# An antibody against a Chitinophaga cold-shock protein

How does an antibody cover an oily surface that has charges and backbone polar groups along its edge? Hydrophobic side chains gain from being shielded from water, while polar groups that lose their water need new partners. A cold-shock protein from Chitinophaga poses both problems at one site. All structures and binding outcomes described here are calculated, and none is measured.

The target sequence: MRHAAPVSERYNGTIKWFNIIKGYGFITRDVDGLDLFVHFSDFDGLAGLFTHEGQRVSFEAEMGPKGLQARNVRRL

The starting antibody Fv: VH: EVQLVESGPALVKPTQTLTLTCSFSGFSVSTKRALISWIRQPPGKALEWLALISLDDTEIYITYSSSLKTRLTISKDTSKSQVVLTMTNMDPVDTATYYCARSILKFSPRNFHFDLWGRGTLVTVSS VL: QPVLTQPPSASGTPGQRVTISCSGSSSNFGDLGISWYQQVPGTAPKLLIYGNDKRPSGVPDRFSGSKSATSASLAISGLQSEDEADYYCAAFDVSVGLRMVFGGGTKLTVL

Structure prediction before any mutation:
Amino acid sequence: MRHAAPVSERYNGTIKWFNIIKGYGFITRDVDGLDLFVHFSDFDGLAGLFTHEGQRVSFEAEMGPKGLQARNVRRL
Amino acid sequence: EVQLVESGPALVKPTQTLTLTCSFSGFSVSTKRALISWIRQPPGKALEWLALISLDDTEIYITYSSSLKTRLTISKDTSKSQVVLTMTNMDPVDTATYYCARSILKFSPRNFHFDLWGRGTLVTVSS
Amino acid sequence: QPVLTQPPSASGTPGQRVTISCSGSSSNFGDLGISWYQQVPGTAPKLLIYGNDKRPSGVPDRFSGSKSATSASLAISGLQSEDEADYYCAAFDVSVGLRMVFGGGTKLTVL
């Protein structure tokens, strides 16, 4: 059964660290201070190539099998 | 068919500004994770990377060769499927074949490469 | 600024294996992968290898790539006269942003 188109909530946060060689890192979310996993493929376009520790970002959050994960990450 | 075509003047005088256009077809400027680079090659010499620009509409990323950055400007025109390079203060040492080339980084940052090249355009700088 | 060093020339006889080296001056050499390009004189470069060792569709399996910490190699086995060309390695340099660097090129002669 398909769900109705959900309202996608976006959050703001800060890149905690991102390892461009491994292609992943973490975002600290503003509203609760939780860390969310981010993979290079979760960035909108090529933002992951040009993003550094401390970069302000917006993103969607989802619970994956291994914890909170960011999706559609964009630089602010 | 996917291709890139460089265009611009064959002859430029010293001190003039060079403008080169890379026209692409068979893929769009909205292709996510695509970049266009300019690369030049003086006759009988090595390839030299000049600049890149991202084609993604969301945010434009631009990087220039550190030694030439004060002379280079790269831009794109989404409506014309073109990337434009401008190089100021041309000198005879800038005589080269100028190429545009495409990269696509879908899955990993470790796979950066130029998968598609234009045929090149020779620019001669002579008085 | 980073430098990728290649021997200026290499040679081999038909049927032999030849290797062309590419070494970097940076401790981050090839962290974002090494690519290799073939250029027949008068033509545009053509991709042979990306991501250190990956071969795109249409490139014969006699072309292979490898990388160690400070060096990368392109190997051509079963050398053919048509392999006579210039060969370039390239890498992104992560040390001052994402800038491409090409090696100086190696002219391969098939004897």
């Amino acid at each position: 059964m398909r769900h109705a188109a959900p309202v996608s909530e976006r959050y703001n946060g800060t890149i905690k660290w991102f390892n461009i060689i491994k292609g992943y890192g973490f975002i600290t979310r503003d509203v609760d201070g939780l860390d969310l996993f981010v993979h290079f493929s979760d960035f909108d376009g090529l933002a992951g190539l040009f993003t550094h520790e401390g970069q302000r970002v917006s993103f969607e959050a989802e619970m994956g099998p291994k914890g909170l994960q960011a999706r559609n990450v964009r630089r602010l | 068919e996917v291709q890139l075509v460089e265009s611009g003047p064959a002859l430029v005088k010293p001190t003039q500004t060079l403008t080169l256009t890379c026209s692409f077809s068979g893929f769009s400027v909205s292709t996510k994770r695509a970049l266009i680079s300019w690369i030049r090659q003086p006759p009988g010499k090595a390839l030299e990377w000049l600049a890149l620009i991202s084609l993604d509409d969301t945010e434009i990323y631009i990087t220039y060769s550190s030694s030439l950055k004060t002379r280079l400007t790269i831009s794109k025109d989404t409506s014309k499927s073109q990337v434009v390079l401008t190089m100021t203060n041309m000198d005879p040492v800038d005589t080269a074949t100028y190429y545009c080339a495409r990269s696509i980084l879908k899955f990993s940052p470790r796979n950066f490469h130029f998968d598609l090249w234009g045929r090149g355009t020779l620019v001669t700088v002579s008085s | 600024q980073p430098v990728l060093t290649q021997p200026p020339s290499a040679s081999g006889t038909p049927g032999q294996r030849v290797t062309i080296s590419c070494s970097g001056s940076s401790s981050n050499f090839g962290d974002l992968g090494i690519s290799w390009y073939q250029q027949v004189p008068g033509t545009a470069p053509k991709l042979l290898i990306y991501g250190n060792d990956k071969r795109p569709s249409g490139v014969p399996d006699r072309f292979s790539g490898s990388k160690s910490a400070t060096s990368a190699s392109l190997a051509i086995s079963g050398l053919q006269s048509e392999d006579e060309a210039d060969y370039y390695c390239a890498a992104f340099d992560v040390s001052v942003g994402l800038r491409m660097v090409f090696g100086g090129g190696t002219k391969l002669t098939v004897l």

Binder residues carry HC for the heavy chain or LC for the light chain, and residues without a prefix belong to the target. Numbering runs sequentially along each chain. Every candidate is built on the baseline, the best design up to that point, and compared with it.

## The HC loops and the polar edge

What happens when HC K32Y and HC R33K are made together? In CDR-H1, HC Lys32 forms a salt bridge with Asp44, while HC Arg33 hydrogen-bonds to the backbone of Phe40, Ser41, Phe43 and Gly45 and rests against Gly45 and Leu46. Predicted affinity decreases, and the baseline stays. The complex cannot be placed reliably, so the new contacts are unknown. Tyrosine lacks the charge and lysine lacks arginine's spread of donors, so either change could be responsible.

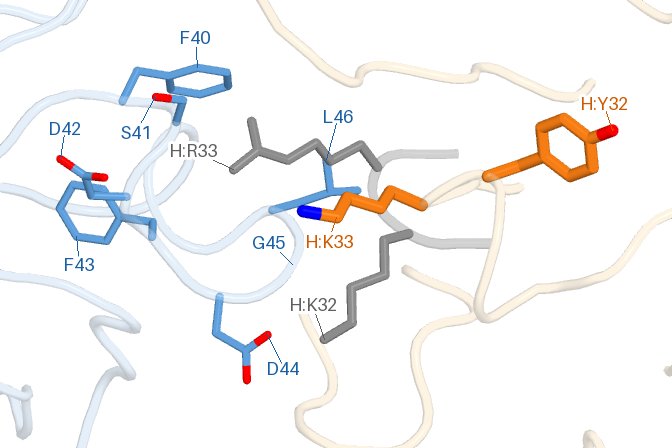
HC K32Y and HC R33K near target residues Phe40 to Leu46, with old side chains in gray, new ones in orange and the target in blue. The close-ups each come from a single predicted structure, whose polar contacts are dashed; only those that persist from model to model count as bonds in the text.

What about HC Y61D, in CDR-H2, where the tyrosine lies against Leu46, Ala47 and Phe50? The calculation favors this candidate, which becomes the baseline. HC Asp61 still touches Phe50 and adds a salt bridge to Arg75. HC Leu35 now reaches Phe50, and HC Leu105 reaches Phe40. The smaller acid probably supplies a useful charge while letting nearby leucines settle in.

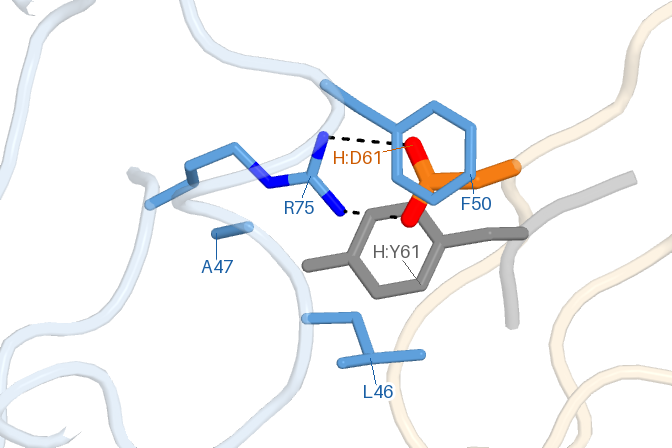
HC Y61D with Leu46, Ala47, Phe50 and Arg75.

How does HC E59D fare alongside HC S108P? HC Glu59 also pairs with Arg75, and HC Ser108, in CDR-H3, only grazes Phe40. The candidate scores far below the baseline and is set aside. No dependable pose emerges. The shorter acid may fall short of its partner, or proline may distort the loop, but this pair cannot separate the two.

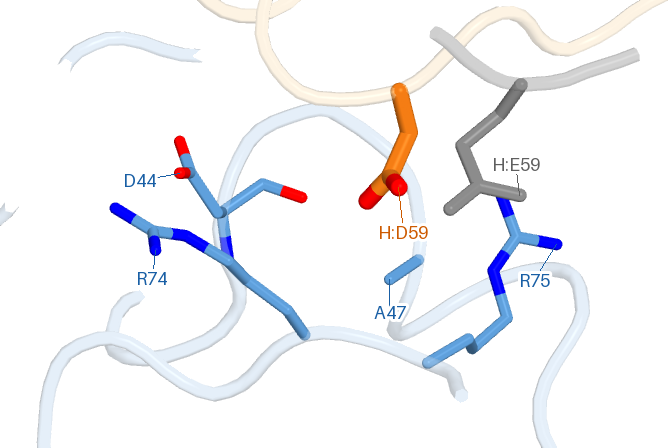
HC E59D with Asp44, Ala47, Arg74 and Arg75.

What does HC K32Y do alone, replacing the lysine that lies against Asp44 and pairs with its charge? Predicted affinity falls, so the lysine stays. HC Tyr32 finds no lasting partner, and HC Arg33 loses its bond to the Phe40 backbone. Contacts from HC Pro109 to Gly23 and LC Leu98 to Ile20 also go. The salt bridge plausibly steadies the wider interface.

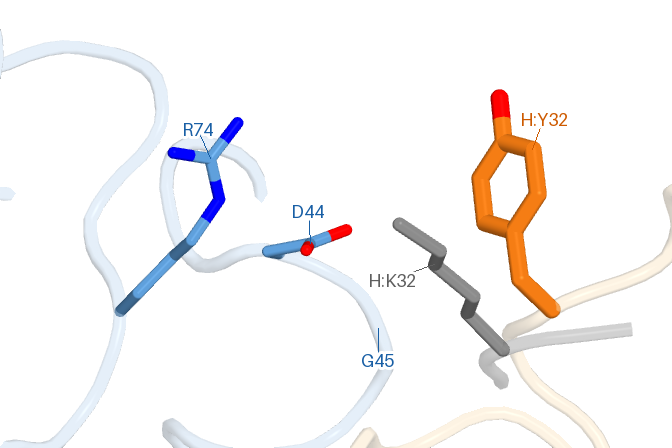
HC K32Y with Asp44, Gly45 and Arg74.

## Around Phe40, Leu49 and Phe50

What follows from HC F107D, at a CDR-H3 phenylalanine that brushes His39 and Phe40? The calculation disfavors it, and it is dropped. The aspartate makes no stable contact. Although HC Glu59 gains a bond to the Arg75 backbone, HC Arg110 loses one to the Ile21 backbone, and HC Lys32 fits less closely against Asp44. The ring may help shape the loop despite touching little of the target.

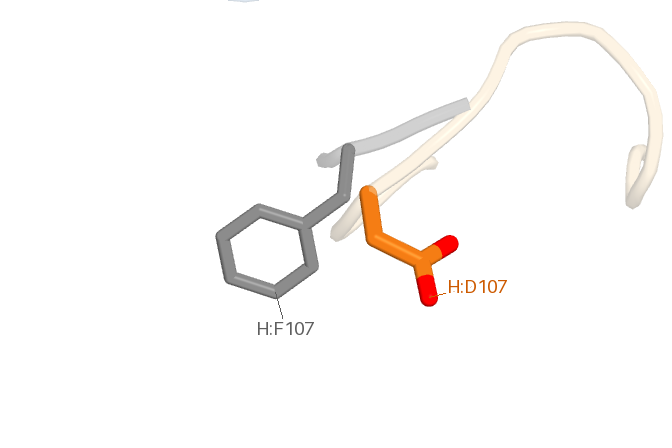
HC F107D, with no target residue near enough to be drawn.

And HC L52G, in CDR-H2, where the leucine rests on Phe50? This candidate scores below the baseline, so the leucine remains. Glycine does not reach the target, HC Leu35 also leaves Phe50, and HC Arg110 loses its bond to Ile21. HC Phe112 picks up Leu49, but that apparently cannot make up for uncovering the Phe50 ring.

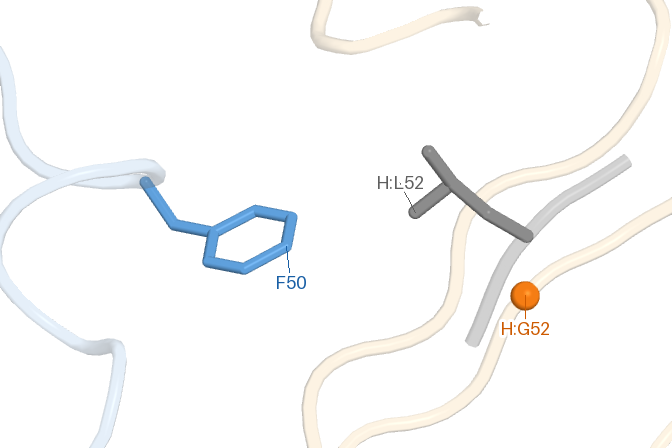
HC L52G with Phe50.

What comes of LC F92L with LC L98V, both in CDR-L3? LC Phe92 has no consistent target contact, whereas LC Leu98 touches Ile20, Leu49 and Phe50. Predicted affinity increases, and both changes enter the baseline. LC Leu92 just reaches Leu49, LC Val98 keeps Leu49 and Phe50, and LC Val94 takes over Ile20. Smaller side chains may let the loop sit more comfortably, though neither change can claim the gain alone.

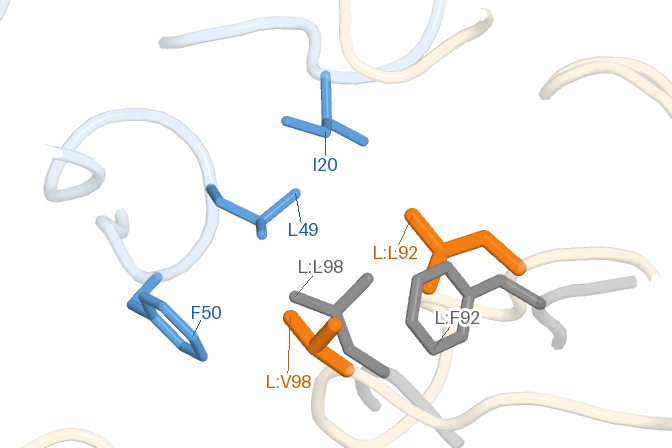
LC F92L and LC L98V with Ile20, Leu49 and Phe50.

Where does HC R33P with HC L105I lead? HC Arg33 now bonds to the backbone of Phe43 and Gly45 and lies along Gly45 and Leu46, while HC Leu105 covers Phe40 and Leu49. The pair is disfavored by the calculation and is not kept. HC Pro33 retains the nonpolar contacts, HC Ile105 adds Leu46, and LC Val94 adds Ile21. However, proline cannot donate hydrogen bonds, and the HC Lys32 salt bridge disappears too. These polar losses are the likelier cause, although the isoleucine is not tested separately.

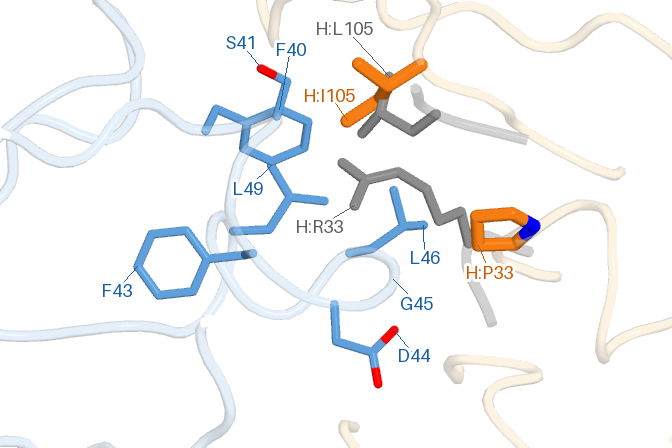
HC R33P and HC L105I with Phe40, Ser41, Phe43 to Leu46, and Leu49.

## The rim of the site

What does HC E59Q do, where the glutamate lies against Arg75 and forms a salt bridge with it? Predicted affinity is essentially unchanged, and the baseline keeps glutamate. HC Gln59 hydrogen-bonds to the backbone of Asp44 and Arg75. Those bonds seem to compensate for the lost charge, perhaps because HC Asp61 is still available to Arg75.

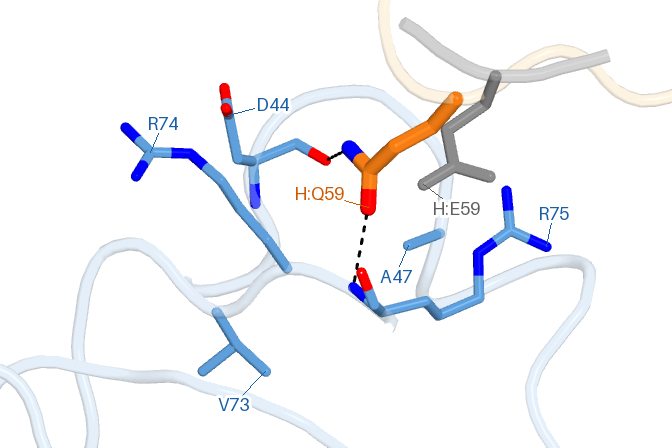
HC E59Q with Asp44, Ala47 and Val73 to Arg75.

How about HC S108M with LC V98L? The serine skims Phe40, and the valine sits on Leu49 and Phe50. Predicted affinity decreases sharply, and neither change is kept. The modelled pose is too uncertain to show contacts. Leucine at LC 98 was compatible with earlier baselines, so suspicion falls on the methionine, without proof.

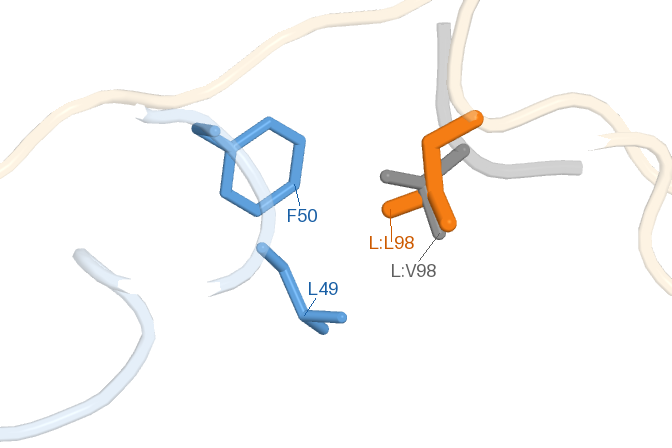
LC V98L with Leu49 and Phe50.

What results from HC D56L with LC L92F? HC Asp56, in CDR-H2, lightly touches Gly45, as LC Leu92 does Leu49. The candidate scores below the baseline, which stands. HC Leu56 gets no better hold on Gly45, and LC Phe92 again lacks a steady contact. LC Val94 loses Ile20, while HC Arg33 loses its Gly45 bond and leans on Ser41. The returning ring may disturb CDR-L3, but the HC change could contribute too.

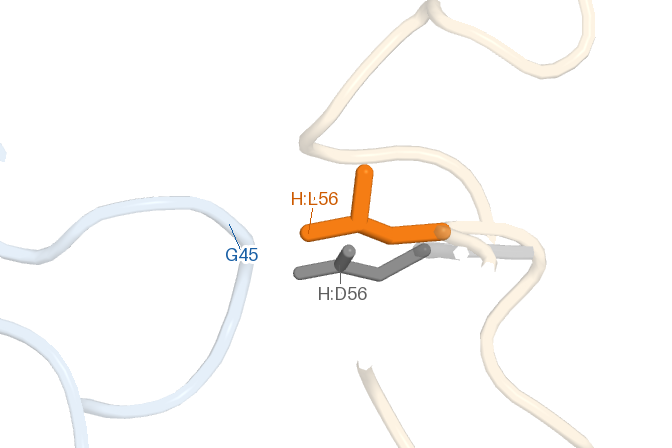
HC D56L with Gly45.

What does HC S108I do by itself, at the serine that grazes Phe40? The calculation strongly disfavors it, so serine stays. The isoleucine makes no lasting contact, and the interface rearranges: HC Phe107 moves onto Phe40 and Ser41, and HC Arg110 onto Phe40. Meanwhile HC Arg33 loses its bonds to Phe43 and Gly45, and HC Glu59 its salt bridge. Proline, methionine and isoleucine here all accompany large predicted losses, suggesting that the loop needs a small polar residue to hold its shape.

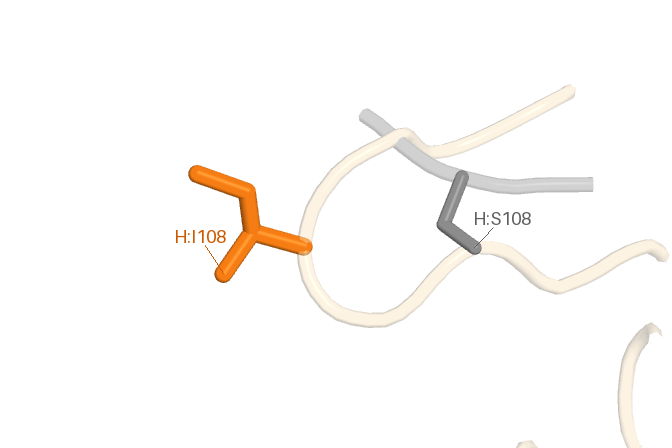
HC S108I, with the old binder laid onto the new pose and no target residue close enough to be drawn.

## The LC loops, Ile20 and Ile21

What is the effect of LC L92M, given the leucine's faint contact with Leu49? It scores about level with the baseline, and leucine is retained. Methionine rests more fully on Leu49, yet the closer contact brings no clear predicted gain. Either nonaromatic hydrophobe appears to fit.

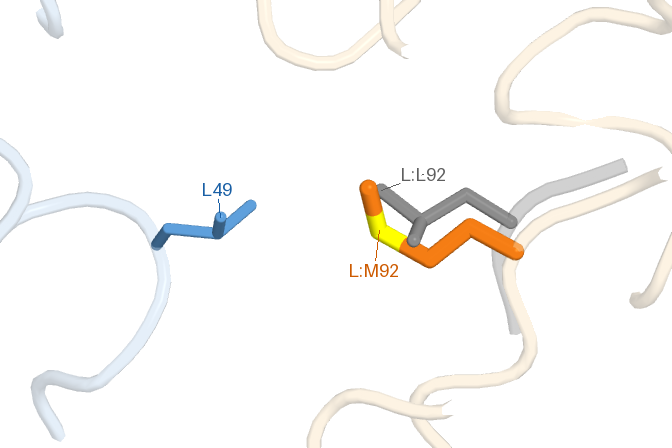
LC L92M with Leu49.

And LC L32V, in CDR-L1, where the leucine lies on Ile21? Predicted affinity rises, making this the baseline. Valine keeps that contact, and HC Pro109, LC Leu92 and LC Val94 now join it on Ile21, while LC Asp31 moves off. The shorter side chain probably makes room for several nonpolar neighbors to enclose the isoleucine.

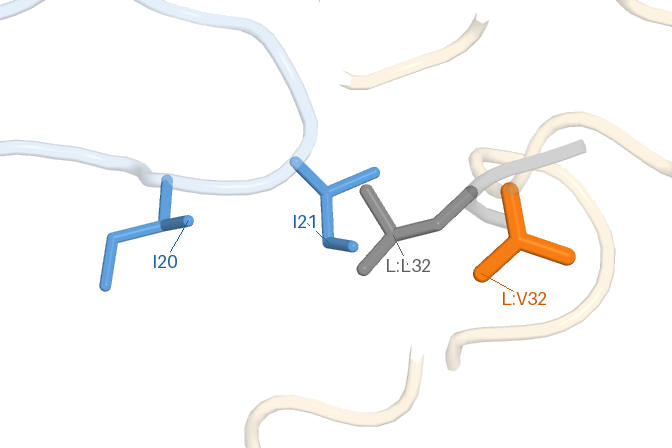
LC L32V with Ile20 and Ile21.

What happens with HC F107I and LC L92Y? HC Phe107 brushes His39, Phe40 and Ser41, and LC Leu92 rests on Ile21. The candidate scores far below the baseline and is discarded. HC Ile107 keeps the same light contacts, and LC Tyr92 stays on Ile21 and bonds to its backbone, but HC Pro109 loses both Ile20 and Ile21. The tyrosine may crowd this corner, or losing the HC ring may reshape CDR-H3.

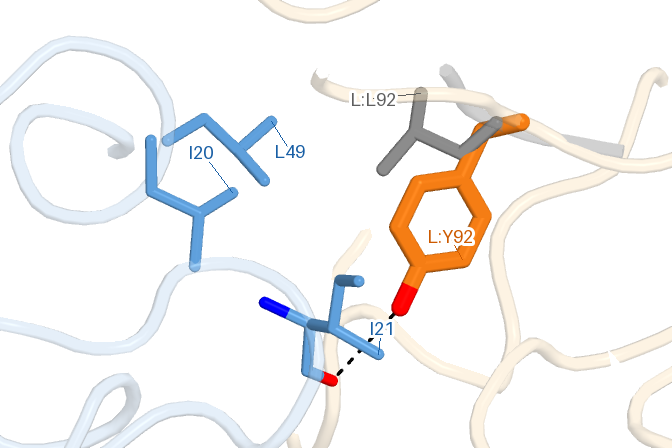
LC L92Y with Ile20, Ile21 and Leu49.

## The whole interface

The best design carries HC Y61D with LC L32V, LC F92L and LC L98V. Its predicted affinity is far above that of the starting antibody, and its interface is modelled with confidence.

The final sequence: VH: EVQLVESGPALVKPTQTLTLTCSFSGFSVSTKRALISWIRQPPGKALEWLALISLDDTEIDITYSSSLKTRLTISKDTSKSQVVLTMTNMDPVDTATYYCARSILKFSPRNFHFDLWGRGTLVTVSS VL: QPVLTQPPSASGTPGQRVTISCSGSSSNFGDVGISWYQQVPGTAPKLLIYGNDKRPSGVPDRFSGSKSATSASLAISGLQSEDEADYYCAALDVSVGVRMVFGGGTKLTVL

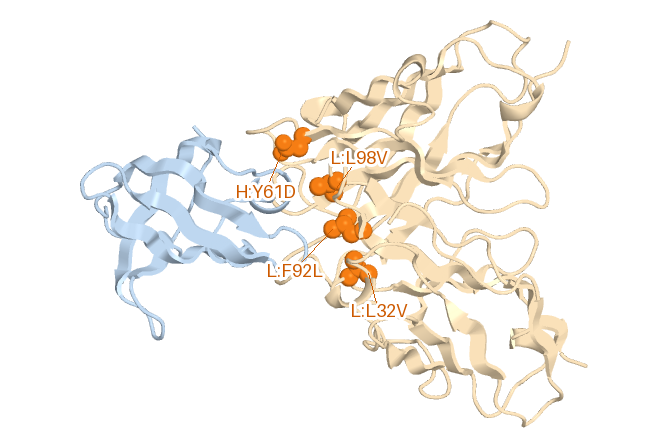
The final complex, with the target in pale blue, the binder in pale orange and side chains that differ from the start as orange spheres.

So what does this target want? At the polar edge, the predictions favor HC Lys32 opposite Asp44, HC Arg33 donating to the backbone of Ser41, Phe43 and Gly45, and HC Asp61 opposite Arg75. HC 59 accepts glutamate or glutamine.

Across the oily surface, they favor mostly aliphatic side chains. HC Leu35, HC Leu52 and LC Val98 cover Phe50, while HC Leu105 spans Phe40 and Leu49, with HC Phe112 also on Leu49. HC Pro109, LC Val32, LC Leu92 and LC Val94 gather around Ile21, and the proline and LC Val94 reach Ile20 as well.

The predictions argue against removing the CDR-H1 charges, stripping HC 52 to glycine, or replacing HC Phe107 or HC Ser108, however little those two touch the target. Aromatic rings at LC 92 also look unfavorable, though that evidence comes only from paired changes.